# Mutating a minibinder against a bacterial VOC domain-containing protein

## The starting design

The starting design is a 72-residue minibinder that rests its second helix and neighbouring strands against a bacterial VOC domain-containing protein.

Target sequence: MTNRLSPVPEGFHTVTPYLMVPDADRMVGFMEQTFAAEETFRARGSAGGTHVEVRVGDSMVMIGGLPGRDPQPAAIFLYMGGVDDIYGRALAAGATPIEEPEDRHSDGDRRAGFADPFGNSWFVAQRIEDISREELQERYDGRA

Starting binder sequence: MKYILHIIAKGKSGALSTYRKGYKNPQRYELEYDSLEKAIRMGKYVAKAFDVDFEKLPEPDDTVTVYIEKVD

Here is the predicted structure of the unmutated complex.
Amino acid sequence: MTNRLSPVPEGFHTVTPYLMVPDADRMVGFMEQTFAAEETFRARGSAGGTHVEVRVGDSMVMIGGLPGRDPQPAAIFLYMGGVDDIYGRALAAGATPIEEPEDRHSDGDRRAGFADPFGNSWFVAQRIEDISREELQERYDGRA
Amino acid sequence: MKYILHIIAKGKSGALSTYRKGYKNPQRYELEYDSLEKAIRMGKYVAKAFDVDFEKLPEPDDTVTVYIEKVD
Repeated sequence: MTNRLSPVPEGFHTVTPYLMVPDADRMVGFMEQTFAAEETFRARGSAGGTHVEVRVGDSMVMIGGLPGRDPQPAAIFLYMGGVDDIYGRALAAGATPIEEPEDRHSDGDRRAGFADPFGNSWFVAQRIEDISREELQERYDGRA
Repeated sequence: MKYILHIIAKGKSGALSTYRKGYKNPQRYELEYDSLEKAIRMGKYVAKAFDVDFEKLPEPDDTVTVYIEKVD
């Protein structure tokens, strides 16, 4: 009988975002205010920086903080409820607008977008219309 | 003509709700717009998210204050 260790640690998914920023505390604070994110782990990295793990909904995001690091911006798409509320919280956390909250008929989502103070792009959407994959394809192909 | 949307975010009195270690001072953000209508619309997203009145006098336990400055 073998008791095999899962290759994916508890609380993680196979695809796990890894944000590279100069200031981990500021990055975590932005995510806590904007997404109600929850820091779950912190350690000093072997290169002298900071490693942080932050839970957003059902997903883990890793943060590598190292002072003086050049920006390496990511683009992250989130499905969460409360898109308008999240957008307002992002602005109060120093985000720059990309897209105001708007219903998008082509995919059945309400979506907003903003850039955080480190230049990462965040898109947040919530499903507002349940459509089949076939109908979704037709809407994209017909655009309008 | 320019309009600056001022957003001042701070922790509640006796709490560290929106701030990390070392970030206890209020954070101030400024967003510049060339239209009053847009500045107001953007400010309303913030005000609604924090259930505050736009341009009211801040209270000690408010976490966010939002107001617009007209700039020559």

Every structure and binding outcome described here comes from computation, not experiment.

The binder's Met42, Tyr45, Val46, Ala49 and Phe50 lie along the target helix that runs from Asp84 to Ala93. From the binder's strands, Ile7, Tyr29 and Leu31 cover the end of that helix and nearby target Pro97. Charged pairs flank this largely nonpolar patch: binder Arg41 meets target Glu100, and binder Arg20 meets target Glu32 and Glu39.

Each round makes one mutation in the template, meaning the best design so far.

## Round 1: M42L

Binder Met42, in the second helix, touches target Tyr87, Pro97 and Glu100. Replacing it with leucine is predicted to strengthen binding, and M42L enters the template.

Leu42 keeps Tyr87 and Glu100 but leaves Pro97. Binder Val46 gains target Gly88, while binder Tyr45 gains target Asp84 and gives up its packing and hydrogen bond with Glu100. The shorter, less flexible leucine may let the two helices settle together more closely.

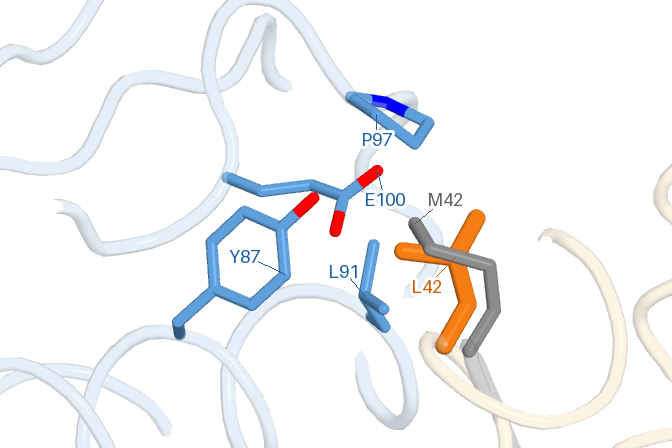
M42L beside target Tyr87, Leu91, Pro97 and Glu100, with the old side chain gray, the new one orange and target residues blue. These views use one predicted model apiece and draw its polar contacts as dashes; only those that persist from model to model count as bonds in the text.

## Round 2: F50W

Phe50, further along the same binder helix, leans on target Arg89 and Ala92. With tryptophan here, the modelled interaction gets much weaker, so the template keeps phenylalanine.

The variant cannot be placed reliably on the target, leaving its contacts unknown. The larger indole ring may not fit against the target helix.

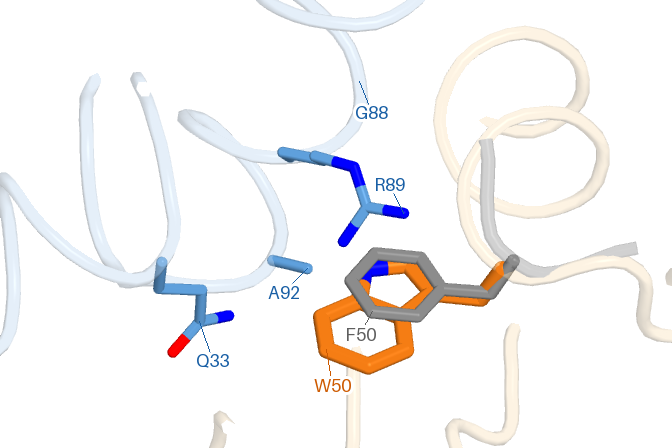
F50W with target Gln33, Gly88, Arg89 and Ala92.

## Round 3: R41E

Binder Arg41 lies against target Glu100 and forms a salt bridge with it. Glutamate is predicted to weaken binding sharply, and Arg41 stays.

No dependable bound arrangement emerges. The likely cause is electrostatic: reversing the charge removes an attraction and puts a carboxylate where Glu100 would repel it.

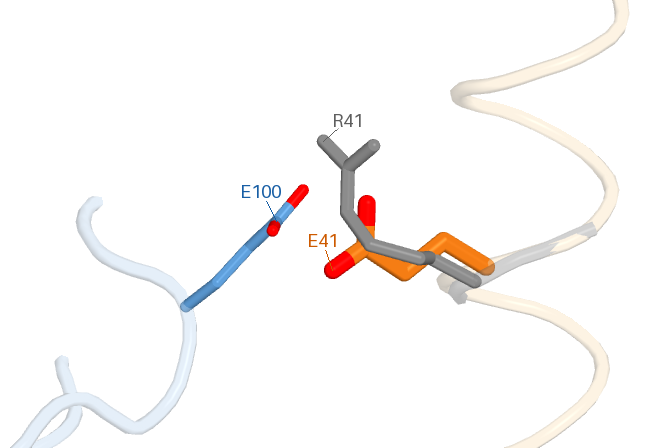
R41E with target Glu100.

## Round 4: V46A

In the template, Val46 contacts target Gly88 and Leu91. Trimming it to alanine makes the modelled interaction far weaker, and the mutation is dropped.

The binder's placement becomes uncertain. Alanine lacks valine's branching methyl groups, so it probably leaves a gap in the nonpolar patch around Leu91.

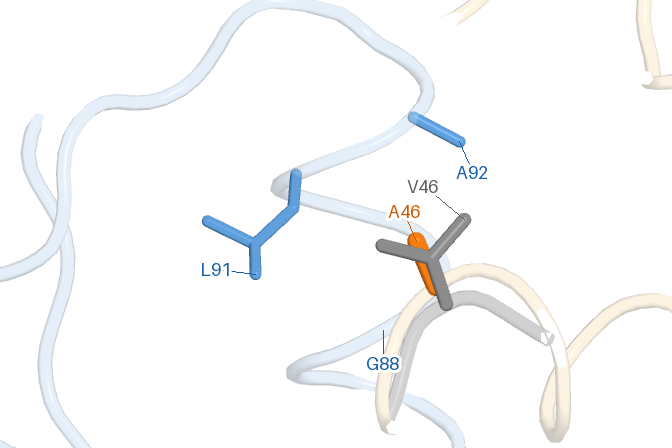
V46A with target Gly88, Leu91 and Ala92.

## Round 5: A49G

Binder Ala49 sits against target Asp85 and Gly88, and its backbone hydrogen-bonds to target Arg89. Glycine is predicted to weaken binding greatly, so alanine remains.

There is no trustworthy model of this complex. Glycine removes the contacting methyl group and tends to destabilize helices, and either effect could contribute.

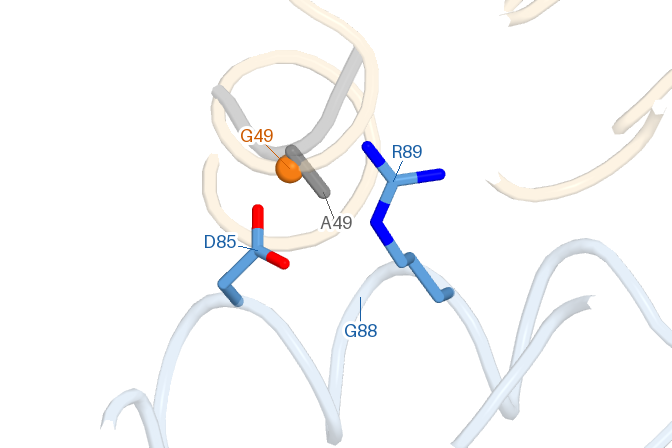
A49G, laid onto the template's pose, with target Asp85, Gly88 and Arg89.

## Round 6: T63P

Thr63 lies in a binder loop and makes no lasting contact with the target. With proline in its place, the modelled interaction gets stronger, and T63P is carried forward.

Pro63 makes no lasting contact either, so the interface does not explain the gain. Proline restricts backbone rotation and might steady the loop.

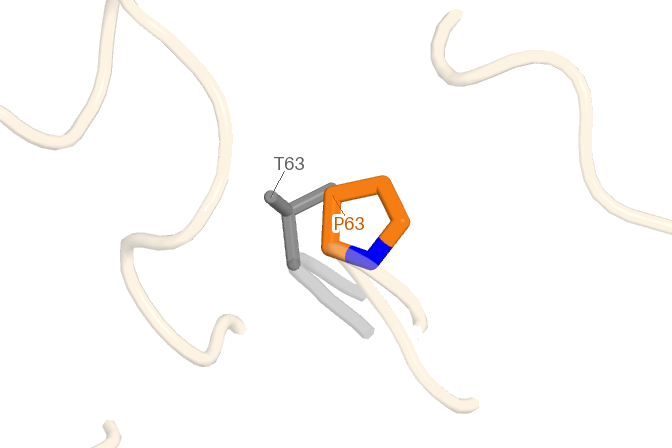
T63P, with no target residue near enough to draw.

## Round 7: V46N

Binder Val46, which now rests on target Leu91 alone, becomes asparagine. The mutation is predicted to weaken binding severely, and valine is retained.

As with alanine, no reliable pose is found. Asparagine is near valine in size, but its amide is costly to bury without hydrogen-bond partners. Together, the two mutations suggest that this position needs both bulk and nonpolar character.

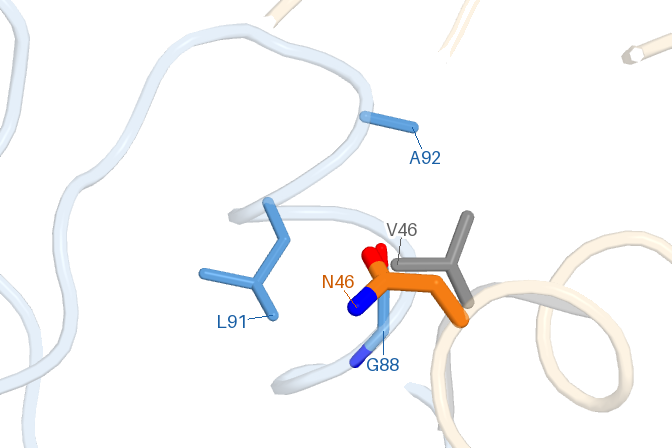
V46N, laid onto the template's pose, with target Gly88, Leu91 and Ala92.

## Round 8: A9V

Ala9, on the binder's first strand, only grazes target Ala92. Valine leaves predicted binding about the same, and the template is unchanged.

Val9 does make fuller contact with Ala92. An added contact, then, need not bring a predicted gain.

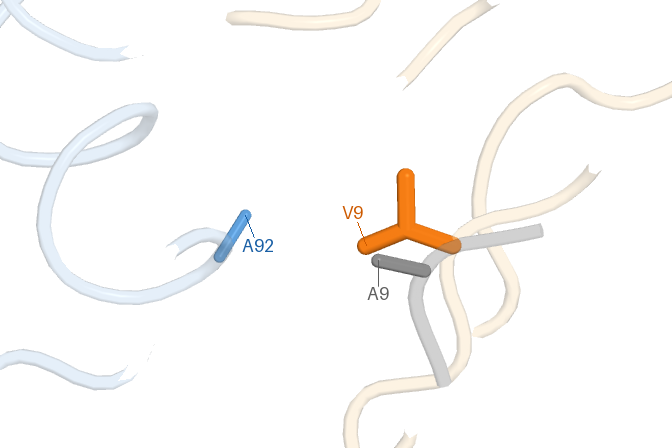
A9V with target Ala92.

## Round 9: L57E

Binder Leu57 occupies a loop with no persistent target contact. When it becomes glutamate, the modelled interaction holds roughly level, and the template keeps leucine.

Glu57 also stays off the target, which probably explains why the new charge is tolerated.

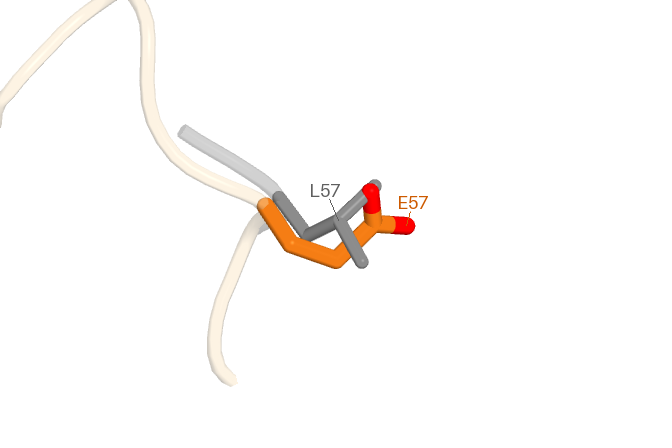
L57E, with no target residue close enough to show.

## Round 10: S17P

Ser17, in the binder's first helix, has no regular partner on the target. Proline makes little difference to predicted binding and is not adopted.

Pro17 brushes target Gly29, Glu32 and Gln33. Binder Tyr23 also gains contact with target Gly29 and a hydrogen bond to the backbone of target Phe30. These additions may be too peripheral to matter, or may be offset by the cost of proline in a helix.

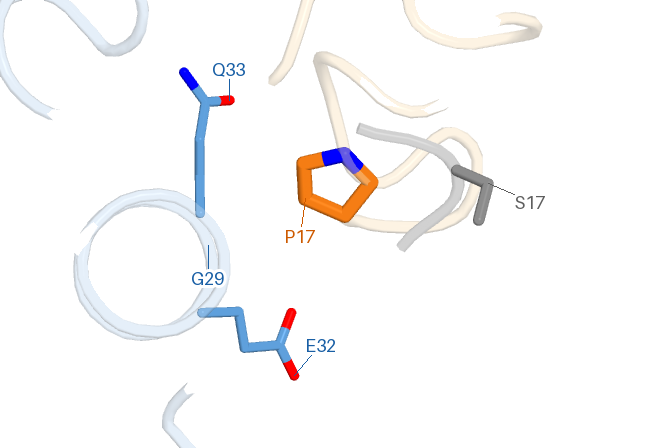
S17P with target Gly29, Glu32 and Gln33.

## Round 11: G22P

Binder Gly22 is a loop residue without consistent target contact. Exchanging it for proline leaves the modelled interaction essentially unchanged, so glycine stays.

Pro22 gains no partner. Set beside T63P, this suggests that any benefit from stiffening a loop depends on the site.

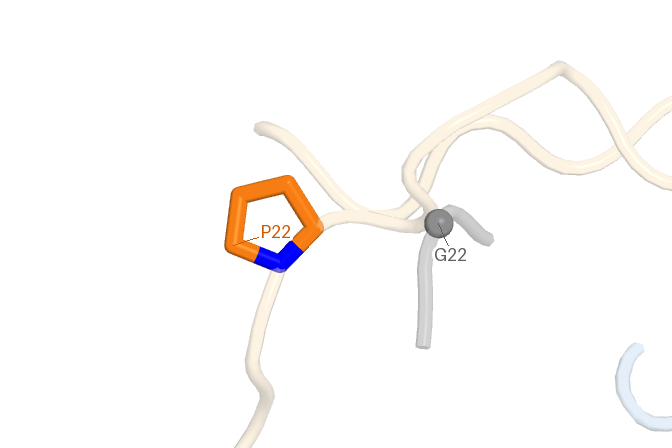
G22P, with the old binder laid onto the new pose and no target residue near enough to draw.

## Round 12: L42F

The template's Leu42 touches target Tyr87 and Glu100. Phenylalanine is predicted to weaken binding by a wide margin, and leucine is kept.

The variant has no convincing docked position. A rigid aromatic ring may wedge the helices apart. Since leucine also outperforms the longer methionine, the site appears to suit a compact aliphatic side chain.

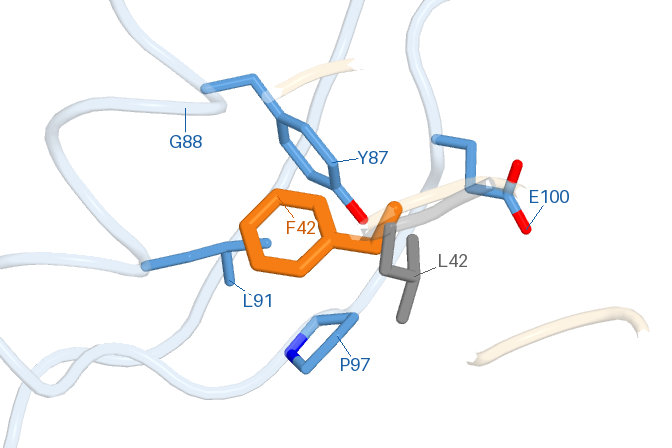
L42F, laid onto the template's pose, with target Tyr87, Gly88, Leu91, Pro97 and Glu100.

## Round 13: R20K

From a binder loop, Arg20 touches target Val28 and forms salt bridges with target Glu32 and Glu39, close to the like charge of target Arg42. With lysine, predicted binding is about the same, and the template retains arginine.

Lys20 merely skims Glu32. The lost salt bridges apparently add little overall, perhaps because water competes for these charges and target Arg42 offsets the attraction.

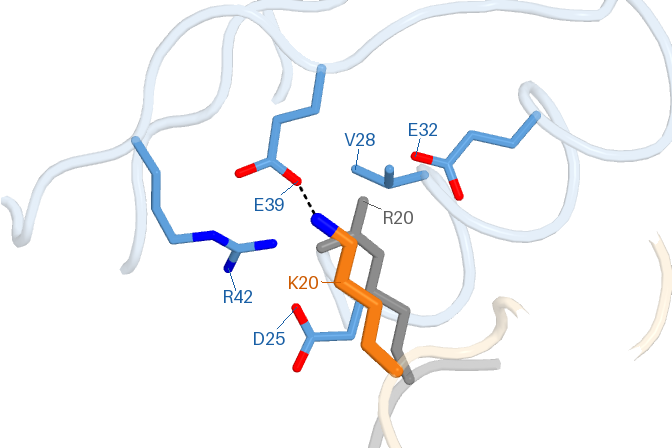
R20K with target Asp25, Val28, Glu32, Glu39 and Arg42.

## Round 14: A15Y

Ala15, in the binder's first helix, makes no sustained target contact. Tyrosine leaves the modelled interaction much as it was and is not carried forward.

Tyr15 finds no steady partner, although binder Tyr23 gains contact with target Gly29. The large ring is probably tolerated because it lies outside the interface.

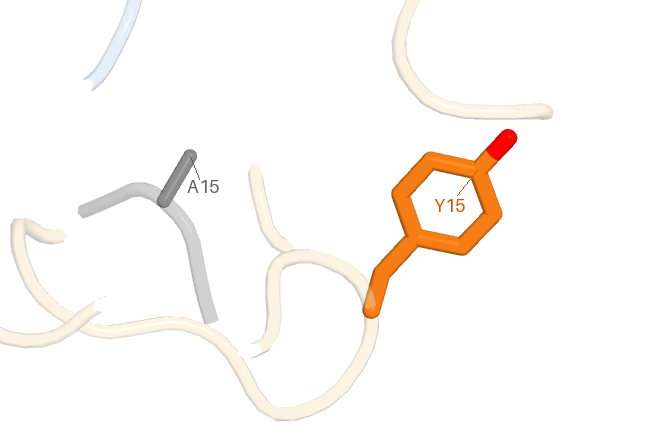
A15Y, with the old binder laid onto the new pose and no target residue close enough to show.

## Round 15: Y33V

Tyr33, on the binder's second strand, lightly touches target Pro97. Changing it to valine is predicted to strengthen binding, and Y33V joins the template.

Val33 itself has no stable target contact, but its strand neighbour Leu31 now reaches target Leu91. The benefit may be indirect: valine suits β-strands, and removing the ring could let Leu31 settle onto the nonpolar patch.

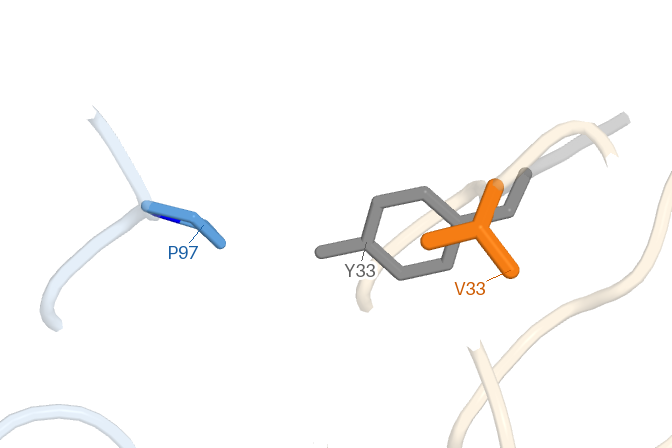
Y33V with target Pro97.

## Round 16: A49M

Binder Ala49 still meets target Asp85 and Gly88, with its backbone hydrogen bond to target Arg89. With methionine, the modelled interaction gets far weaker, so alanine stays.

Met49 contacts Asp85, Gly88 and Arg89, but the hydrogen bond disappears. Binder Leu42 gains target Pro97, and binder Tyr45 trades target Asp84 for Glu100. Binder Arg20 and Leu31 lose target Val28 and Leu91, respectively. The long side chain probably shifts the binder's seating. Taken with A49G, this points to a close fit that calls for a small, helix-favoring residue.

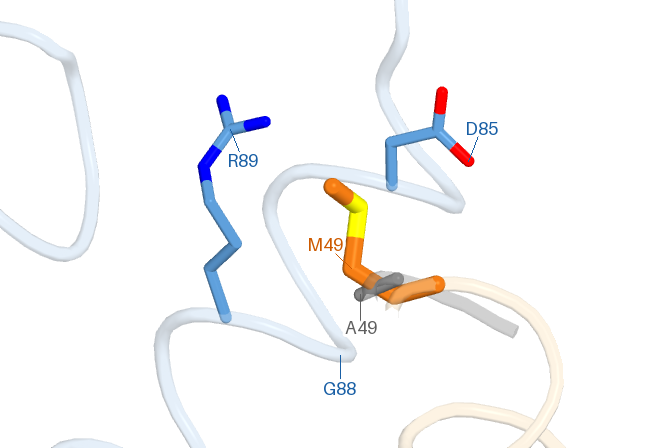
A49M with target Asp85, Gly88 and Arg89.

## The final design: M42L/T63P/Y33V

Sequence of the best design: MKYILHIIAKGKSGALSTYRKGYKNPQRYELEVDSLEKAIRLGKYVAKAFDVDFEKLPEPDDPVTVYIEKVD

Together, M42L/T63P/Y33V are predicted to strengthen binding greatly over the starting design, and the interface is modelled with confidence. Of the mutated residues, only Leu42 steadily contacts the target, at Tyr87, Leu91 and Glu100.

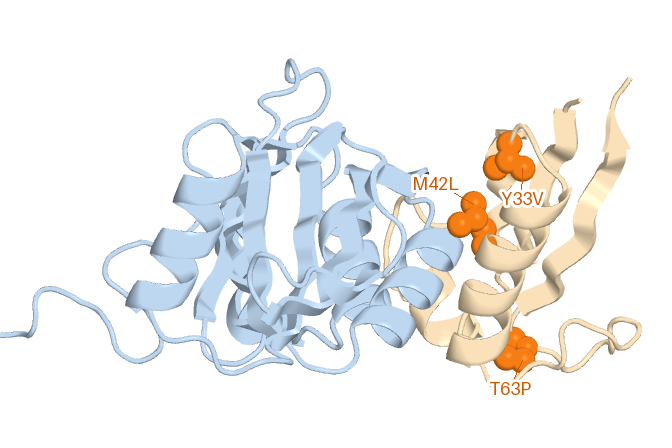
The final complex, with the target pale blue, the binder pale orange and the M42L/T63P/Y33V side chains as orange spheres.

## What this target wants from a binder

The predictions favor a closely fitted nonpolar face against target Tyr87, Gly88, Leu91 and Ala92. On the binder's second helix, that means compact leucine at 42, nonpolar valine at 46, small alanine at 49 and phenylalanine at 50, with positive Arg41 opposite target Glu100. Binder Ile7, Tyr29, Leu31 and Tyr45 complete the modelled patch, though their preferences are untested.

Outside this face, the predictions favor valine at binder position 33 and proline at 63, probably for indirect reasons. They are largely indifferent to the mutations tried at 9, 15, 17, 20, 22 and 57. They strongly disfavor a negative charge at 41, a smaller or polar residue at 46, glycine at 49, and bulkier side chains at 42, 49 or 50.